# A nanobody against a carrier domain-containing protein

## The starting design

The binder is a 117-residue nanobody, and its target is a carrier domain-containing protein, possibly represented here by just one domain. Every structure and outcome below is a computed view of the interface, with no lab measurement behind it.

Target sequence: MAQVTAVEAQQWLVEKIAHRLGVDPGAVSPEQYFDELDLDSTEALILAGEMENWLGFELGTTTLWYHPTIKDLAAHIAEESGQRATA

Starting nanobody: QVQLQESGGGLVEAGGSLRLSCLGSGLVSLLNAEGWFRQAPGKEREFVASIDLRTGTTNYADSVKGRFTISRDNAKNTVYLQMSSLKPEDTAVYYCAGVAYFMPTVWGQGTQVTVSS

The two are predicted to dock like this:
């Protein structure tokens, strides 16, 4: 599995979030906090499953306590992807 | 769609013990981690402990390490905070919280813990 870059992860997240919300990707800012997304619980669960299937691994949860943005999650994904590629 | 309800708070003497419970209901499989926070009068809400619901990995604030233990009973959808060697400084409203990707933090309504000297 190739490493996922922060740019790739950010793009994936923006596109998938926009799809779940039914809006144009340009309407989804990487600076948005998860608190600002209007996903219901079912949509959030589906998206989380799609993300982990895409990644092929389960993400750690420590960053969730700090109200991450889409951009912050993308950086976290890239970091974990890089660590797993060297293991 | 996820609801958290705390119980087990009360009045306890310094040096005593108390166990808090956090019962989850609704779409509890959404949550990736649960934790406890507390807020004393006139202070900001502060982190106490957390548990990753998939791996069981725990984290504690320095002020409670060695005295508090967080645990989870998956069959009951309940997270516990076992508090020992309680001090008056532990007096606060204790809040259960849950986090998941793409969702705001879920908070319980809080349970009062009062530690008398």
């Amino acid at each position: 599995m190739a490493q996922v870059t922060a740019v790739e992860a950010q793009q994936w997240l923006v596109e998938k979030i926009a799809h779940r919300l039914g809006v144009d990707p340009g309407a989804v800012s990487p600076e948005q906090y998860f608190d600002e997304l209007d996903l219901d619980s079912t949509e959030a669960l589906i998206l989380a499953g799609e993300m982990e299937n895409w990644l092929g691994f389960e993400l750690g949860t420590t960053t969730l306590w700090y109200h991450p943005t889409i951009k912050d999650l993308a950086a976290h994904i890239a970091e974990e992807s890089g660590q797993r590629a060297t293991a | 769609q996820v609801q958290l309800q705390e119980s087990g708070g009360g009045l306890v003497e310094a040096g005593g013990s108390l166990r808090l419970s956090c019962l989850g209901s609704g779409l509890v499989s959404l949550l990736n981690a649960e934790g406890w926070f507390r807020q004393a009068p006139g202070k900001e809400r502060e982190f106490v402990a957390s548990i990753d619901l998939r791996t069981g990995t725990t984290n504690y604030a320095d002020s409670v390490k060695g005295r508090f233990t967080i645990s989870r009973d998956n069959a009951k959808n309940t997270v516990y905070l076992q508090m020992s060697s309680l001090k008056p400084e532990d007096t606060a409203v204790y809040y259960c919280a849950g986090v998941a990707y793409f969702m705001p933090t879920v908070w319980g309504q809080g349970t009062q813990v009062t530690v008398s000297s």

Residues are numbered sequentially along each chain, with no antibody numbering scheme. The nanobody's CDR3 loop lies against a largely helical surface, with Tyr101 and Phe102 among hydrophobic target residues such as Met51 and Leu73. The binder's Ala33, Phe37, Ser50, Ala97 and Val99 gather around the target's Trp65. From CDR1, Leu27 and Leu30 rest on target Ser41, while from CDR2, Arg54 forms a salt bridge with target Glu52.

Each mutant is built on, and compared with, the parent sequence, meaning the best design so far.

## S29N+L30T+N59R

In the binder's CDR1, Ser29 grazes target Leu45, and Leu30 rests on Ser41 and Leu45. Asn59, in CDR2, brushes target Thr62. With all three replaced, the predicted interaction is greatly weakened, and the parent stays. The mutant has no reliable pose. A shorter, polar threonine may cover Leu45 poorly, but the replacements cannot be judged separately.

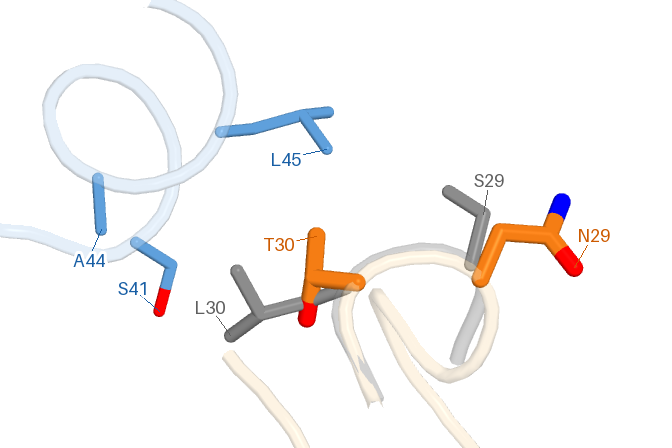
L30T and S29N, overlaid on the parent's pose near target Ser41, Ala44 and Leu45, with old side chains gray, new ones orange and target residues blue. Dashes in these pictures mark polar contacts in a single prediction; the discussion ignores those that don't recur across predictions.

## L27I+R54F

The binder's Leu27 touches target Ser41, while Arg54 pairs with Glu52 and leans on Glu58. This mutant is predicted to be strongly affinity-lowering and is set aside. Its position on the target is uncertain. Isoleucine mainly changes the branching, whereas phenylalanine removes a positive charge beside acidic residues, making R54F the likelier culprit.

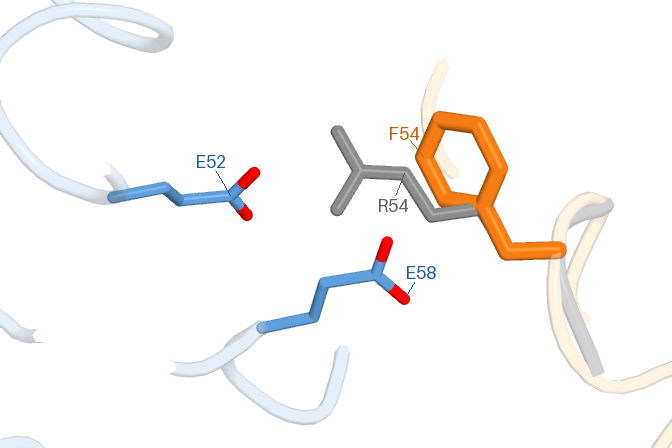
R54F, overlaid on the parent's pose beside target Glu52 and Glu58.

## A33V+R54N+Y101F

The binder's Ala33 sits against target Trp65, and Arg54 pairs with Glu52. Tyr101 contacts Met51, Leu59, Leu64 and Leu73 and hydrogen-bonds to the Gly60 backbone. If you make these replacements, predicted binding drops sharply, so none is kept. No dependable pose emerges. Asparagine cannot form the salt bridge, though the bulkier valine and missing hydroxyl complicate the reading.

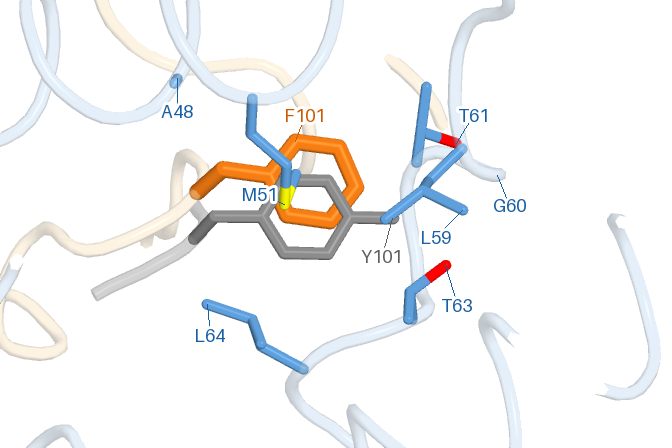
Y101F with target Met51, Leu59, Gly60 and Leu64.

## R54T+F102I+T105V

Alongside the salt-bridging Arg54, this mutant changes two CDR3 residues. Phe102 nestles among target Leu13, Ile17, Phe34, Leu47, Ala48, Met51 and Leu73, while Thr105 has no consistent partner. The modelled grip is far looser than before, and the parent stands. The mutant cannot be placed with confidence. Losing the charge could explain this, as could underfilling the hydrophobic pocket with isoleucine.

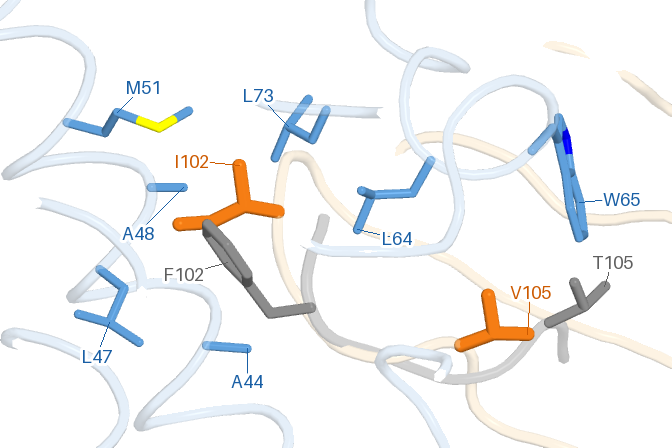
F102I and T105V with target Leu47, Ala48, Met51, Leu64 and Trp65.

## N32Q+S50T+Y101F

The binder's Asn32 touches target Leu64, Ser50 touches Trp65, and Tyr101 combines hydrophobic packing with its bond to the Gly60 backbone. In this mutant, the predicted interaction is strengthened, and it becomes the parent sequence.

Gln32 and Thr50 keep the same partners, each with an extra carbon. Phe101 gives up Gly60 and Leu73, retains Met51, Leu59 and Leu64, and adds Ala48. A plain ring may suit these nonpolar neighbors, although the credit belongs to the set. The tyrosine's hydrogen bond appears dispensable.

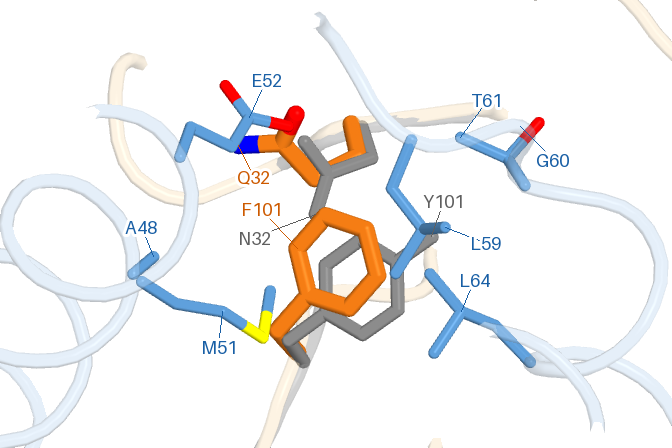
Y101F and N32Q with target Ala48, Met51, Leu59, Gly60 and Leu64.

## E34M+V99I

Glu34 in CDR1 only skims target Trp65, while Val99 in CDR3 lies against Leu64 and Trp65. The pair is computed to be strongly affinity-lowering and is dropped. Both new residues keep the old contacts, but binder Leu30 loses target Ala44, and Gln32 loses Leu64. Extra bulk may nudge CDR1 away, though the local contacts do not explain so large a loss.

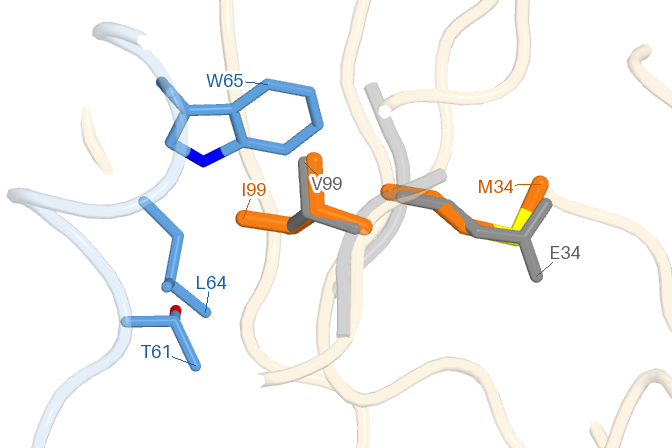
V99I and E34M near target Thr61, Leu64 and Trp65.

## F101I+F102M

The binder's Phe101 covers target Ala48, Met51, Leu59 and Leu64, and Phe102 occupies the pocket lined by Leu13, Phe34, Leu47 and Leu73. If you swap both rings for aliphatic chains, expected binding falls steeply, so the parent is retained. No trustworthy pose is found. Both replacements are hydrophobic, which suggests that shape matters here too.

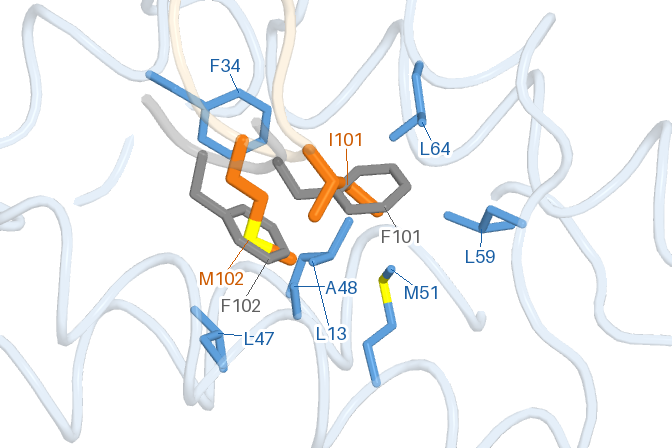
F102M and F101I among target Leu13, Phe34, Leu47, Met51 and Leu64.

## T50F+F102W

The binder's Thr50 abuts target Trp65, and Phe102 sits in its hydrophobic pocket. With both enlarged, the predicted grip is much looser, and neither replacement is kept. The binding geometry is unresolved. Phenylalanine may crowd Trp65, tryptophan may overfill the pocket, or both.

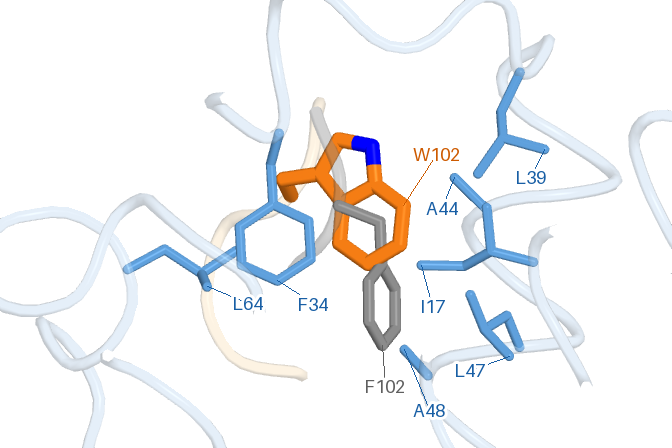
F102W with target Ile17, Phe34, Leu39, Ala44 and Leu47.

## A33V+V99Y+F102W

The binder's Ala33 and Val99 both meet target Trp65, with Val99 also touching Leu64, while Phe102 reaches in toward Leu13. In this mutant, the modelled interaction is severely weakened, leaving the parent in place. There is no credible pose to inspect. Every replacement adds volume at an existing contact, so crowding is a reasonable guess.

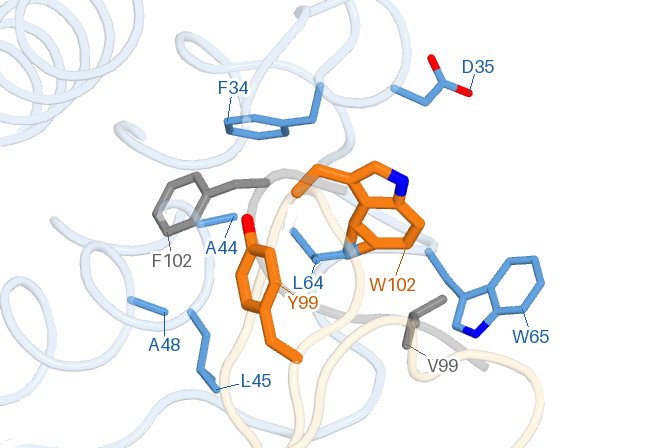
F102W and V99Y near target Phe34, Ala48, Leu64 and Trp65.

## L27N

In the current parent, Leu27 of CDR1 lies on target Ser41 and Leu45. L27N is predicted to be strongly affinity-lowering and is discarded. Asn27 loses Leu45 and hardly reaches Ser41. The contacts of binder Leu30 with Ala44 and Gln32 with Leu64 also disappear. As a lone replacement, this is informative: the leucine probably helps seat CDR1 on the helix in a way a polar amide cannot.

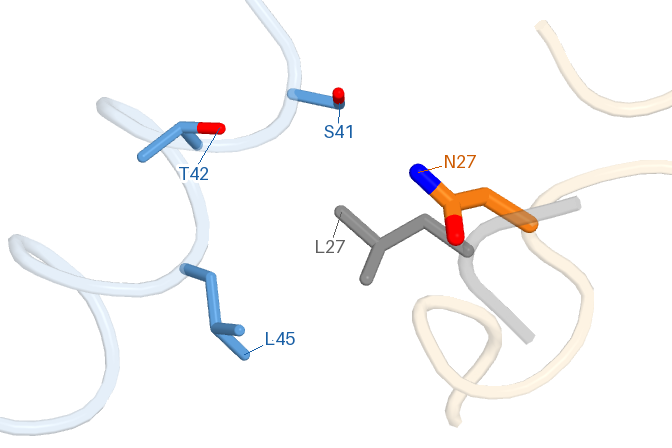
L27N beside target Ser41, Thr42 and Leu45.

## M103W

Met103 in CDR3 lies across target Asp40, Ser41 and Ala44, where a loop enters a helix. If you make M103W in this parent, predicted binding goes down, and the methionine stays.

Trp103 keeps Asp40 and Ser41 but loses Ala44. Elsewhere, binder Thr50 gains a hydrogen bond to Trp65, and Phe102 picks up Ile17 and Ala44. These mixed changes do not explain the decline, and they show that new contacts need not mean a better design.

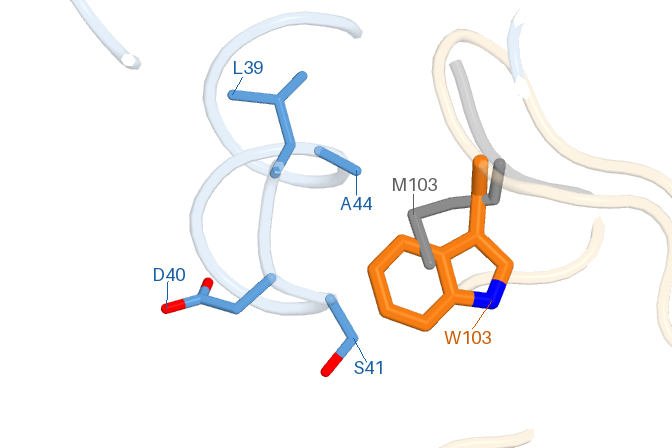
M103W with target Leu39, Asp40, Ser41 and Ala44.

## G35A+R54G

The binder's Gly35 is just within reach of target Trp65. Arg54 pairs with Glu52, touches Glu58 and, in this parent, hydrogen-bonds to the Leu59 backbone. The mutant's computed grip is far looser, so it is passed over. No convincing pose results. Glycine removes the whole arginine side chain, a plausible cause, although alanine could also crowd Trp65.

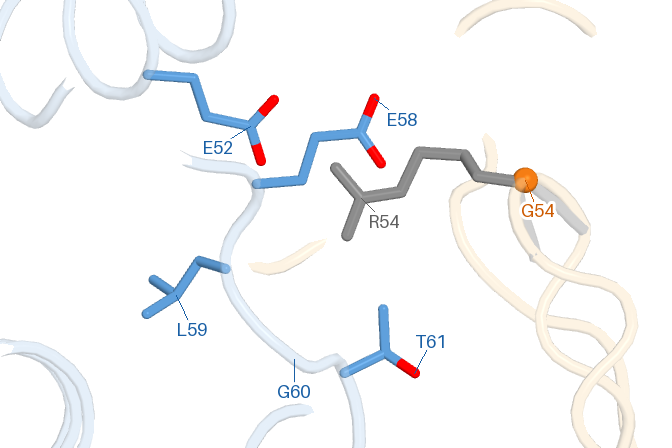
R54G, overlaid on the parent's pose near target Glu52, Glu58 and Leu59.

## A33D

Ala33 in CDR1 offers only a methyl group to target Trp65. In the A33D mutant, the predicted interaction is strengthened, and Asp33 is carried forward.

Asp33 still rests against Trp65 and now hydrogen-bonds to both it and Thr61. The binder's Gln1 also gains a backbone hydrogen bond to target Ser41, and Phe101 reaches Thr61. A carboxylate can accept bonds from a threonine hydroxyl and an indole NH, which likely explains why a charged residue suits this spot beside an aromatic ring.

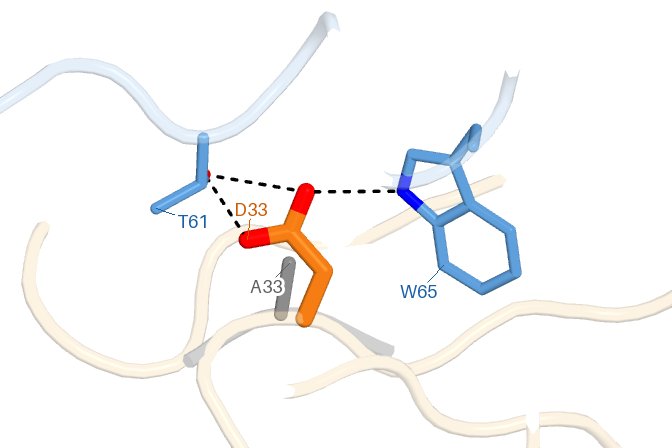
A33D with target Thr61 and Trp65.

## Q32Y+M103W

The binder's Gln32 now contacts target Thr61 and Leu64, and Met103 still spans Asp40, Ser41 and Ala44. This pair is predicted to be affinity-enhancing, and both replacements join the parent sequence.

Tyr32 keeps Thr61 and trades Leu64 for Ala48, while Trp103 holds all of methionine's partners, including Ala44. Phe101 regains Leu73, and Phe102 adds Ile17 and Leu37 but leaves Phe34. Binder Asp52 loses its hydrogen bond to Thr61.

The new rings may seat CDR3 more snugly. M103W alone was unfavorable before Asp33 arrived, so either its effect depends on its surroundings or Tyr32 outweighs its cost.

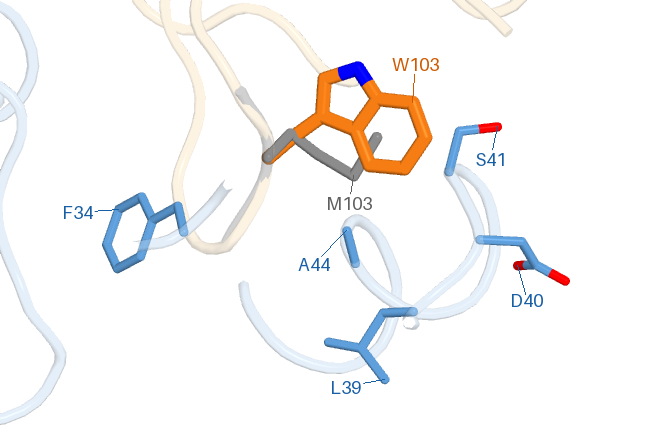
M103W near target Phe34, Asp40, Ser41 and Ala44.

## T50V+F102W

The binder's Thr50 touches target Trp65, and Phe102 now contacts Leu13, Ile17, Leu37, Ala44, Leu47, Ala48, Met51 and Leu73. If you make both replacements, predicted binding plunges, and the parent is unchanged. The pose becomes unreliable. Valine is about the size of threonine, so suspicion falls on the oversized tryptophan, although the lost hydroxyl could contribute.

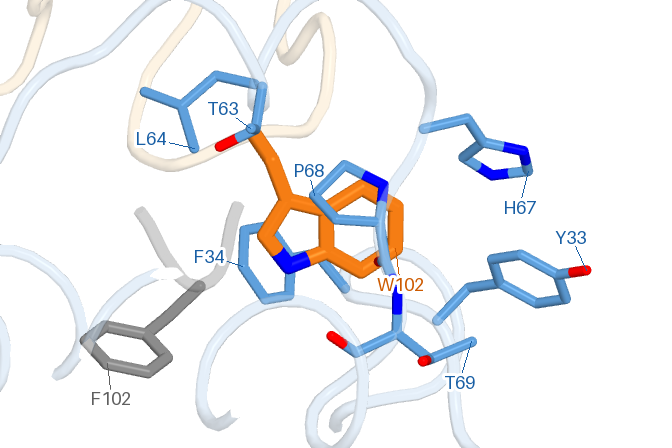
F102W, overlaid on the parent's pose with target Tyr33, Phe34, Leu64 and His67.

## T105F

Thr105 in CDR3 makes only glancing contact with target Leu64. The mutant's modelled grip is much looser than before, so threonine remains. No placement is well supported, and the slight original contact does not explain why. A large ring might collide with the target or disturb the CDR3 loop.

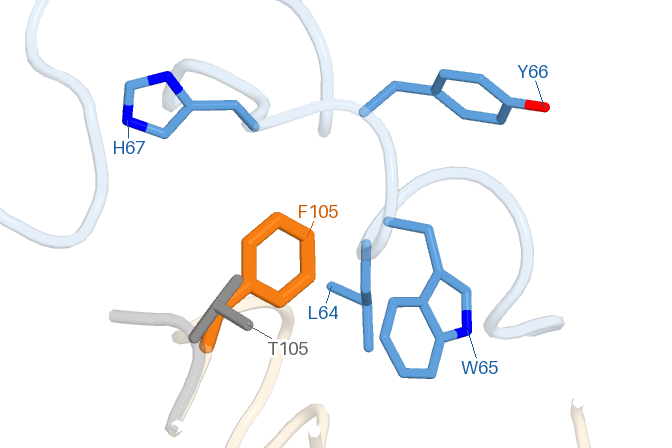
T105F, overlaid on the parent's pose near target Leu64, Trp65, Tyr66 and His67.

## R54L

The binder's Arg54 now forms salt bridges with target Glu52 and Glu58 and keeps its bond to the Leu59 backbone. In the R54L mutant, the predicted interaction is greatly weakened, and arginine stays. The mutant finds no secure pose. This replacement isolates position 54, and together with the phenylalanine, asparagine, threonine and glycine mutants it suggests that the acidic patch needs a long, positively charged partner.

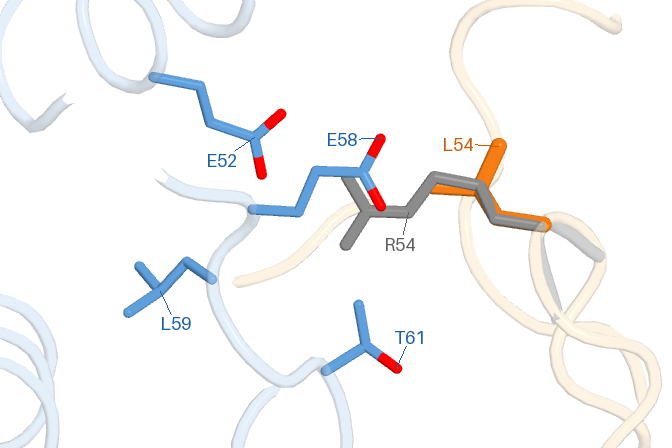
R54L, overlaid on the parent's pose beside target Glu52, Glu58 and Leu59.

## F101Y+P104A

The binder's Phe101 contacts target Ala48, Met51, Leu59, Thr61, Leu64 and Leu73, and Pro104 rests on Asp35. This mutant is computed to be strongly affinity-lowering and is not adopted. Its pose is uncertain. Tyrosine was accommodated in the starting design, so losing proline's hold on the loop shape seems likelier to blame, though the hydroxyl may fit this parent less well.

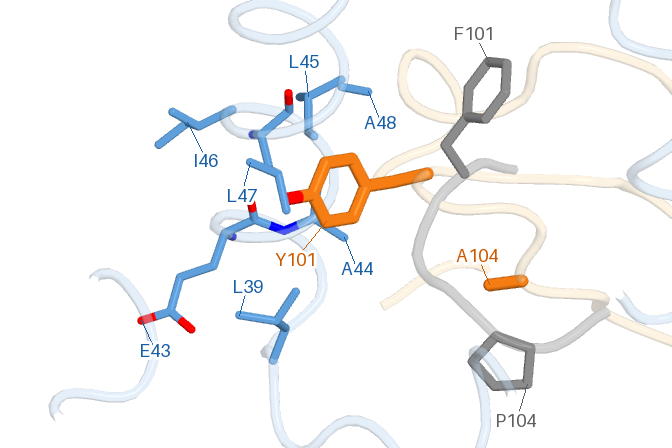
F101Y and P104A near target Ala44, Leu45, Leu47 and Ala48.

## The resulting design

The best design is the Q32Y+M103W mutant, which differs from the start by N32Y+A33D+S50T+Y101F+M103W. It is predicted to bind far better than the starting nanobody, with a confidently modelled interface.

Final nanobody: QVQLQESGGGLVEAGGSLRLSCLGSGLVSLLYDEGWFRQAPGKEREFVATIDLRTGTTNYADSVKGRFTISRDNAKNTVYLQMSSLKPEDTAVYYCAGVAFFWPTVWGQGTQVTVSS

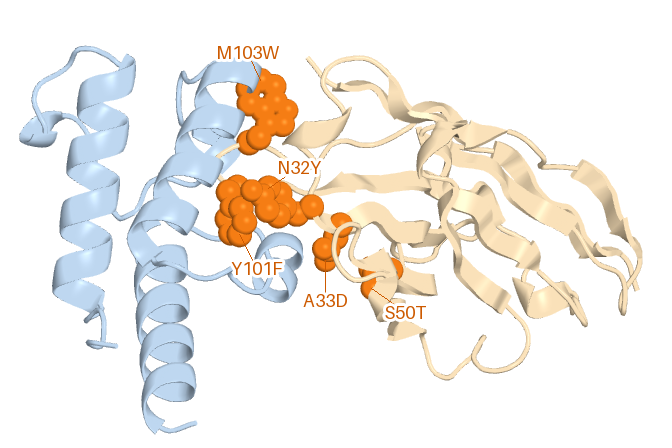
The whole final complex, with the target pale blue, the binder pale orange and side chains that differ from the start as orange spheres.

## What this target wants from a binder

The predictions favor phenylalanines at binder positions 101 and 102, the first covering target Met51, Leu59 and Leu64 and the second filling the pocket around Leu13, Ile17 and Leu47. Every mutant with isoleucine, methionine or tryptophan at 102 fares much worse, though each carries other replacements.

Single replacements give the clearest guidance. They favor arginine at binder position 54 facing target Glu52 and Glu58, aspartate at 33 bonding to Thr61 and Trp65, and leucine over asparagine at 27, against Ser41 and Leu45. Tyr32 and Trp103 are favored as a pair in a binder carrying Asp33.

Around target Trp65, the predictions lean toward compact binder residues such as Thr50 and Val99. They argue against neutralizing position 54 or placing a large ring at 105 and, less directly, against shrinking Leu30 or removing Pro104.